# How a Three-Helix Binder Meets a Sulfur Carrier Protein

What does the binder cover? It lies across a mostly greasy face built from strands and loops, flanked by a glycine-containing loop on one side and an arginine-rich helix on the other. This surface belongs to the bacterial molybdopterin synthase sulfur carrier subunit, a small protein that delivers sulfur during molybdenum cofactor synthesis. The binder is a 92-residue minibinder whose three helices all contribute contacts.

How are the designs judged? Every structure and every verdict on binding below is computed, not measured, so whether any of these designs really binds is unknown.

Target sequence: MRVTVRLFARLREITGQGEIERQVPEGATADSVWEGLADEFPGIRQYRTISSCAVNEEYASFGTSLAEGDEVAFLPPVSGGSVGQRDGIRGRFRAVRDQGFHV

Starting design: SQEEIYLMYMAKLRAKPPLNPSQKKKFKRVIRLYEEADELFDRAMKRVKGLAGLDKEKRQRLFNEIIDEGEDKGDELDKEIMKLVKEIVDED

## The proline patch and the loop beside it

What happens when helix 1 takes Gln2 to Glu and helix 2 takes Tyr34 to Phe? The variant is predicted to bind more tightly than the starting design, and both replacements are carried forward. Tyr34 touches the target's Phe8, Leu75 and Pro76, and its side chain hydrogen-bonds to the backbone of Pro76. Phe34 gives up that bond, keeps all three contacts and adds the target's Val78. An apolar ring probably suits these apolar neighbors. Position 2 has no steady target contact before or after, but the two replacements are not tested apart.

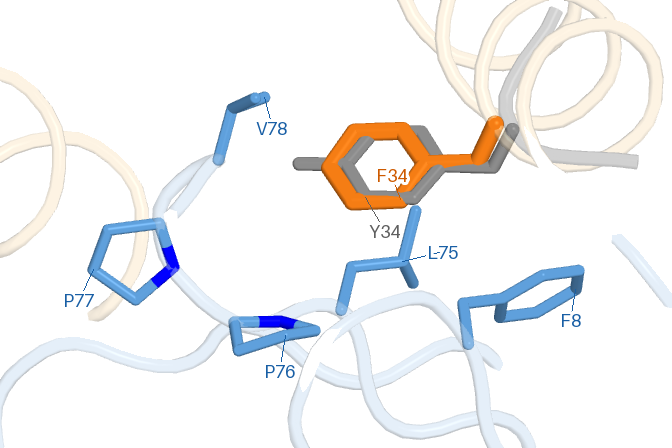
Tyr34 to Phe, with the old side chain in gray, the new one in orange and the target's Phe8, Leu75, Pro76, Pro77 and Val78 in blue. Throughout, dashed lines are the polar contacts of just the one model drawn; the description keeps to bonds found in a majority of the models.

Can helix 1 take Arg14 to His while helix 2 takes Phe41 to Tyr and helix 3 takes Asp68 to Pro? Predicted binding is about the same, so the incumbent stays. Arg14 touches the target's Thr49, Ser51 and Phe62 and hydrogen-bonds to the backbone of Arg48, while His14 only grazes Phe62. Tyr41 keeps the target's Arg92 and Phe93 but loses Val96, and Pro68 loses a salt bridge with Arg97. One possible reason so much can go at little cost is that Arg14 sits close to the like charge of Arg48, which may limit its value.

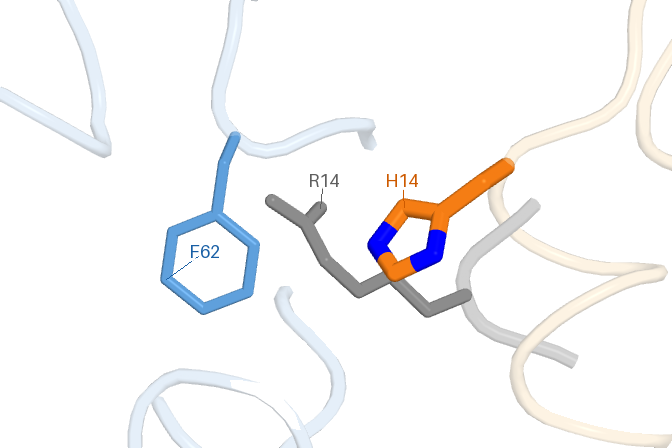
Arg14 to His, with the old binder laid onto the new pose and the target's Phe62 drawn.

And if Arg14 to Asn is paired with Asn64 to Lys on helix 3? The modelled interaction is again essentially unchanged, and the incumbent remains in place. Asn14 has no steady contact with the target at all. Lys64, like Asn64 before it, comes only marginally near the target's Arg97. Elsewhere, the binder's Tyr6 and Met10 shift toward the target's Ile50. The result fits the idea that Arg14's many contacts are worth less than they appear.

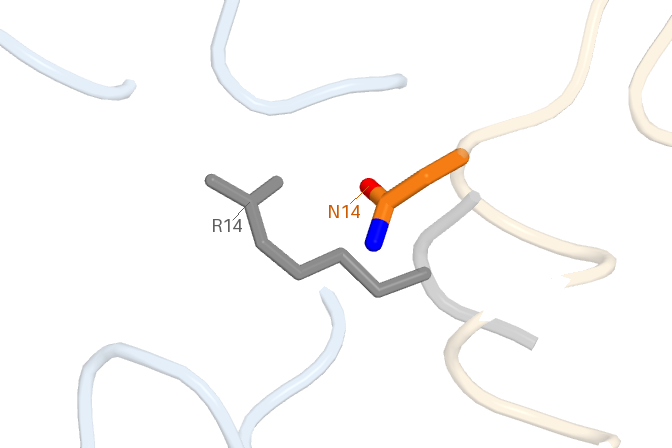
Arg14 to Asn, with the old binder laid onto the new pose and no target residue close enough to be drawn.

Is there room for larger side chains, with Leu19 to Trp in the loop after helix 1 and Ala37 to Leu on helix 2? The pair is computed to be unfavorable, and neither replacement is kept. On paper the direct contacts hold up: Trp19 still meets the target's Tyr59, and Leu37 keeps Ile89 and adds Val78. The losses fall elsewhere, as the binder's Tyr6 drops its hydrogen bond to the backbone of Val78, Met10 leaves Pro77 and Leu13 leaves Ser52. The added bulk may disturb these neighbors, though which replacement is responsible is unclear.

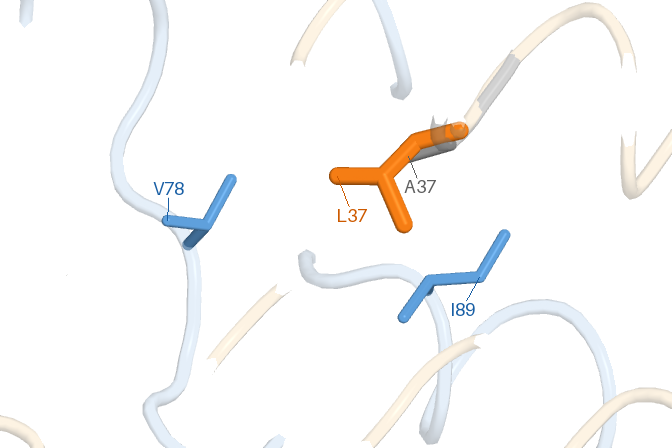
Ala37 to Leu, with the target's Val78 and Ile89 drawn.

## The arginine-rich helix

How does the interface respond to Ile31 to Val on helix 2 and Glu71 to Pro on helix 3? The variant is predicted to bind far more weakly, and the incumbent stands. Ile31 touches the target's Glu57, whereas Val31 makes only marginal contact with Ala54 and Leu75. Glu71 forms salt bridges with the target's Arg94 and Arg97; Pro71 has none, though it touches Arg90 and Phe93. Proline generally fits poorly inside a helix, which may contribute, but Pro68 on the same helix came at little predicted cost, so the cause stays uncertain.

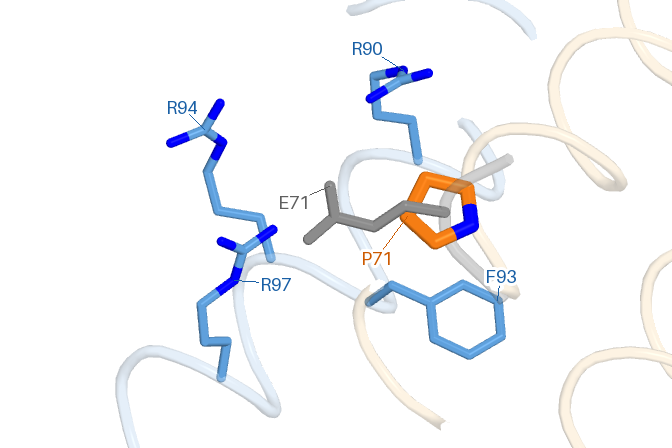
Glu71 to Pro, with the target's Arg90, Phe93, Arg94 and Arg97 drawn.

What do three replacements do together: Tyr6 to Ile and Leu7 to Phe on helix 1, with Phe41 to Trp on helix 2? They are predicted to boost binding, and all three enter the incumbent. Ile6 gives up the target's Pro77, Val78 and a hydrogen bond to the backbone of Val78, and meets Ser79 instead. Phe7 keeps Pro77 and gains Ile50, while Trp41 holds the same three residues as Phe41: Arg92, Phe93 and Val96. The larger ring at position 7 may account for its extra apolar contact, but the gain belongs to the trio.

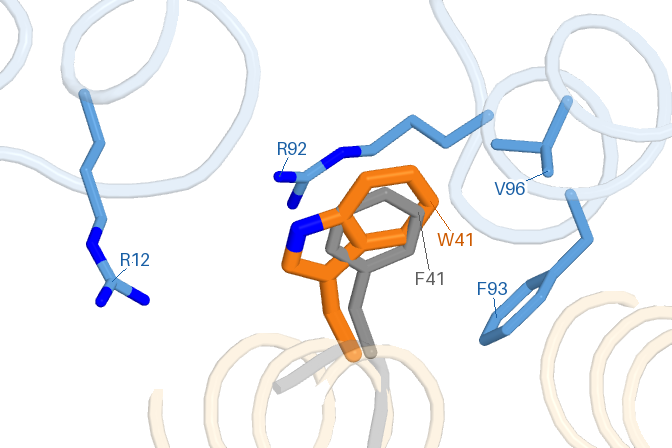
Phe41 to Trp, with the target's Arg12, Arg92, Phe93 and Val96 drawn.

Would Phe27 to Leu on helix 2 work alongside Leu77 to Phe and Asp78 to Asn on helix 3? The modelled interaction gets much weaker, and nothing is carried forward. Phe27 lies against the target's Ala54, Tyr59 and Leu75, but Leu27 turns up beside the charged Glu57 and Glu58. Phe77 gains firmer contact with Ile89. Asn78 loses Asp78's hydrogen bonds to the backbone of Ile89 and Arg90. An apolar leucine next to two acids is a plausible weakness, yet no single replacement can be blamed.

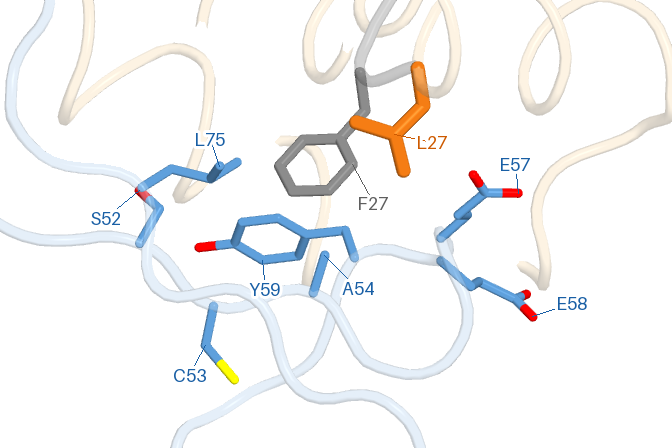
Phe27 to Leu, with the target's Ser52, Cys53, Ala54, Glu57, Glu58, Tyr59 and Leu75 drawn.

Does helix 3 depend on its side chains at Phe63 to Ile and Glu71 to Ala? Binding is predicted to hold level, and the incumbent is retained. Phe63 touches the target's Val96, Arg97 and Phe101; Ile63 has no steady contact. Ala71 keeps Arg90 but loses Phe93, Arg94 and the salt bridge with Arg97. These contacts do not explain why the losses cost so little. They do suggest that a missing salt bridge at position 71 is not enough to account for the poor showing of the Pro71 variant.

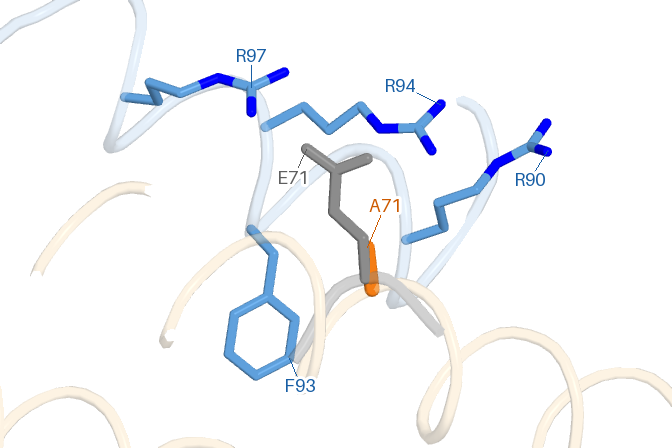
Glu71 to Ala, with the target's Arg90, Phe93, Arg94 and Arg97 drawn.

## The strand edge and the glycine-containing loop

What follows from Phe7 to Met on helix 1, with Phe34 to Tyr and Glu35 to Gln on helix 2? This variant is predicted to bind more weakly than the incumbent, which keeps its place. Met7 only skims Ile50 and loses Pro77. Tyr34 regains the hydrogen bond to the backbone of the target's Pro76 but leaves Ala9. Gln35 keeps Phe8 and hydrogen-bonds to Glu57, but its contact and salt bridge with Arg6 are gone. Uncharged glutamine cannot pair with Arg6 as glutamate does, which may be part of the loss.

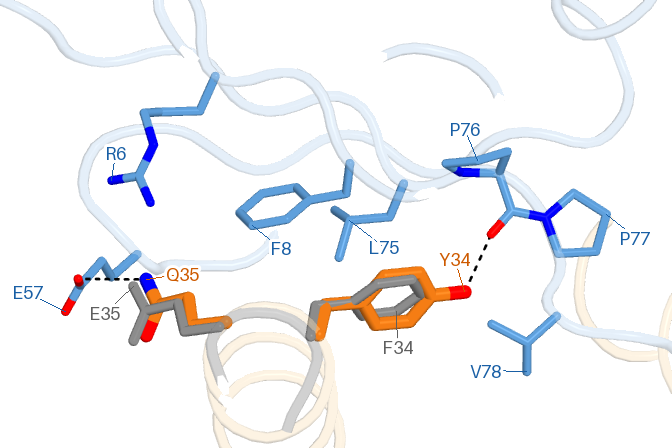
Phe34 to Tyr and Glu35 to Gln, with the target's Arg6, Phe8, Glu57, Leu75, Pro76, Pro77 and Val78 drawn.

Can helix 1 become more polar and smaller, through Ile6 to Asp and Met10 to Ala? The change is computed to be favorable, and both replacements join the incumbent. Asp6 keeps the contact with the target's Ser79 and adds a hydrogen bond to it. Ala10 still touches Ile50 and Pro77, as Met10 does. A polar side chain probably suits Ser79 better than isoleucine, although the pair shares the credit.

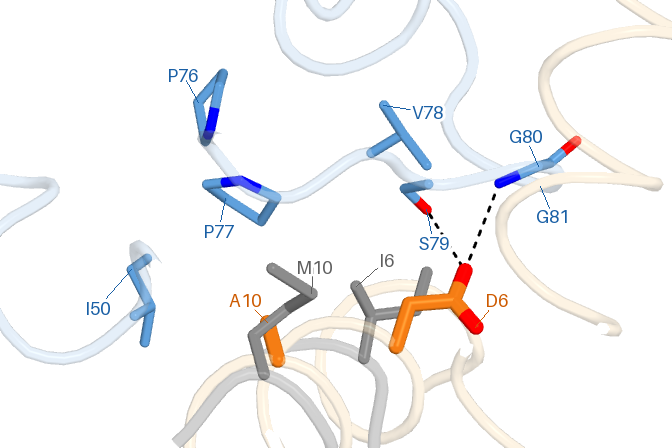
Met10 to Ala and Ile6 to Asp, with the target's Ile50, Pro76, Pro77, Val78, Ser79, Gly80 and Gly81 drawn.

What of two modest swaps, Lys16 to Gln in the first loop and Val48 to Ile on helix 2? They are predicted to diminish binding, so the incumbent is unchanged. Gln16 keeps both the contact with the target's Tyr59 and the backbone hydrogen bond to it, and Ile48 touches Phe101 just as Val48 does. The binder's Phe7 loses Asp87, but the contacts offer no convincing explanation.

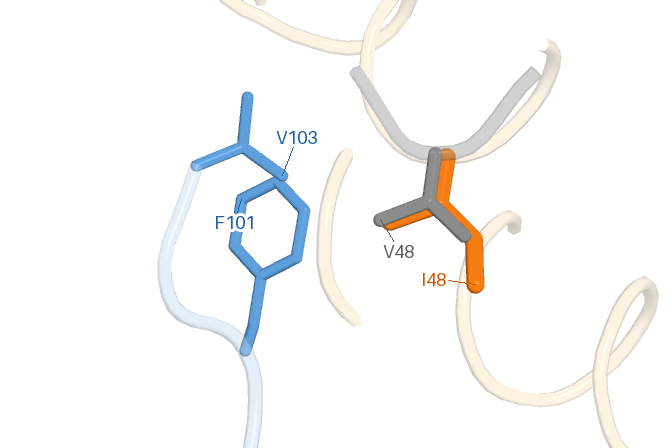
Val48 to Ile, with the target's Phe101 and Val103 drawn.

And Pro18 to Ser in that loop, together with Asp78 to Ala on helix 3? The modelled interaction gets stronger, and both are carried forward. Position 18 has no steady contact in either form. Asp78 touches the target's Gly88 and Ile89 and hydrogen-bonds to the backbone of Ile89 and Arg90; Ala78 touches Val78 and Arg90 instead. Meanwhile the binder's Glu2 gains a salt bridge with Arg90. The smaller alanine may make space for that rearrangement, though the two replacements are not separated.

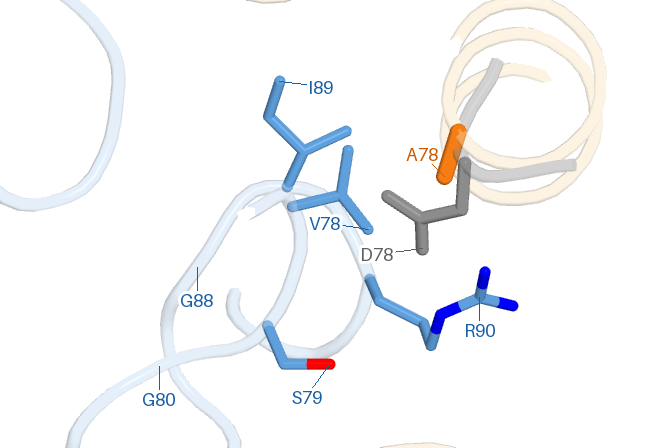
Asp78 to Ala, with the target's Val78, Ser79, Gly80, Gly88, Ile89 and Arg90 drawn.

## The tyrosine corner and the C-terminal tail

How do Leu13 to Lys on helix 1, Ala37 to Asp on helix 2 and Phe63 to Val on helix 3 fare together? Predicted binding drops sharply, the pose shifts, and the incumbent holds. Leu13 touches the target's Ser52 and Tyr59, but Lys13 has no steady contact. Asp37 keeps Ile89 and gains a salt bridge with Arg92. Val63 retains only Phe101, losing Val96 and Gly100, and the binder's Glu2 loses Arg90. Lysine's charge may suit Leu13's site poorly, but the shifted pose blurs any single cause.

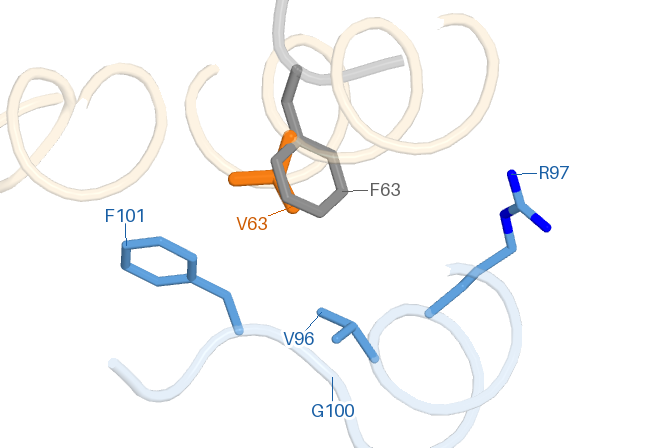
Phe63 to Val, with the target's Val96, Arg97, Gly100 and Phe101 drawn.

Does helix 2 need its tryptophan, or will Trp41 to Tyr serve alongside Val48 to Ile? The two designs are predicted to bind about equally well, and the incumbent stays. Tyr41 touches the same Arg92, Phe93 and Val96 on the target. Ile48 gains Phe101, while the binder's Glu71 loses Phe93. An aromatic ring of either size seems able to fill position 41.

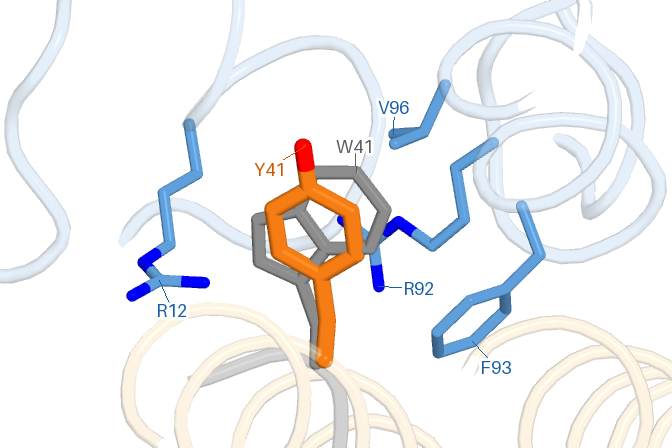
Trp41 to Tyr, with the target's Arg12, Arg92, Phe93 and Val96 drawn.

What if Asp6 to Pro on helix 1 meets Phe27 to His on helix 2? Together they are computed to be unfavorable, and the incumbent is kept. Asp6 touches Val78 and Ser79, hydrogen-bonds to Ser79 and forms a salt bridge with Arg90; Pro6 retains only the Ser79 contact. His27 still meets Tyr59 but loses Ser52 and Ala54. Proline has no charge to offer Arg90, a likely part of the weakness, though the histidine may matter too.

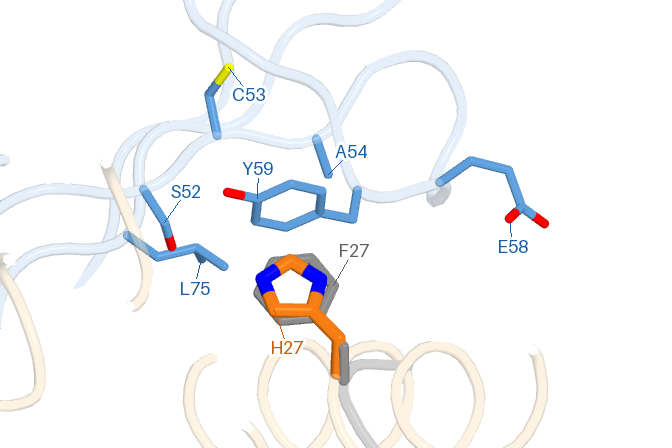
Phe27 to His, with the target's Ser52, Cys53, Ala54, Glu58, Tyr59 and Leu75 drawn.

Can helix 1 trade Phe7 to Leu and Arg14 to Ser? There is no clear predicted gain or loss, so the incumbent is not replaced. Phe7 spans Ile50, Pro77, Ser79, Gly80 and Gly81 on the target, while Leu7 touches Pro77 and Ser82. Ser14 meets Ile50 and hydrogen-bonds to the backbone of Ser51, giving up Arg14's wider set of contacts. Both leucine and phenylalanine are apolar, which may help position 7 tolerate the swap.

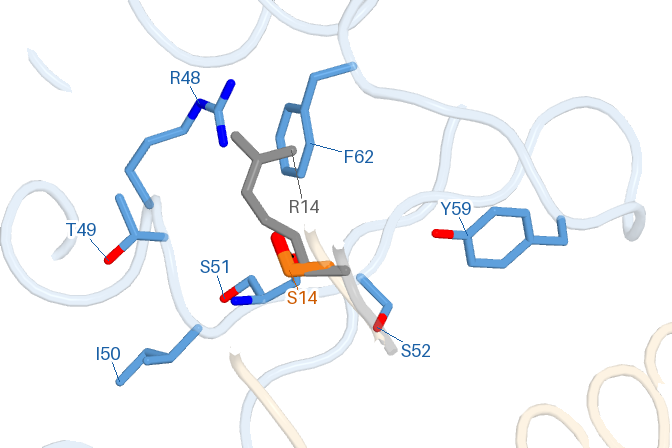
Arg14 to Ser, with the target's Arg48, Thr49, Ile50, Ser51, Ser52, Tyr59 and Phe62 drawn.

## What this target wants from a binder

Which design comes out on top? It is the incumbent formed when Pro18 to Ser and Asp78 to Ala join the earlier gains, and it is predicted to bind far more tightly than the starting design.

Best design: SEEEIDFMYAAKLRAKPSLNPSQKKKFKRVIRLFEEADELWDRAMKRVKGLAGLDKEKRQRLFNEIIDEGEDKGDELAKEIMKLVKEIVDED

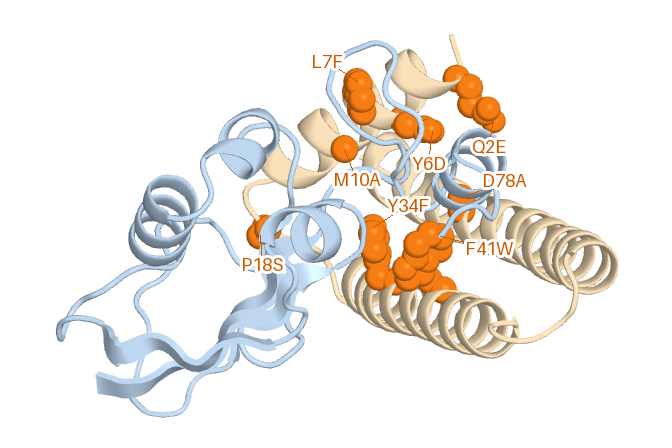
The whole final complex, with the target in pale blue, the binder in pale orange and the side chains that differ from the start as orange spheres.

Which positions carry the interface, and what do they need? Against the target's greasy strand face, the predictions favor apolar side chains: phenylalanine at 34, phenylalanine or leucine at 7, and, less certainly, phenylalanine at 27 and leucine at 13. Position 41, over Arg92 and Phe93, accepts any of the three aromatic residues tried. Near Ser79 and Arg90, aspartate at 6 looks well suited, with Glu2 as a possible partner. Glu35 is worth keeping opposite Arg6.

Where is there freedom? Position 14 tolerates every replacement tried, and small alanines at 10 and 78 appear in designs predicted to improve. Glu71 can apparently become alanine, at least alongside Ile63.

What is best avoided? The predictions count against variants with proline at 6 or 71, lysine at 13, or added bulk at 19 and 37. Because these replacements were all tested in company, each is a caution rather than a rule.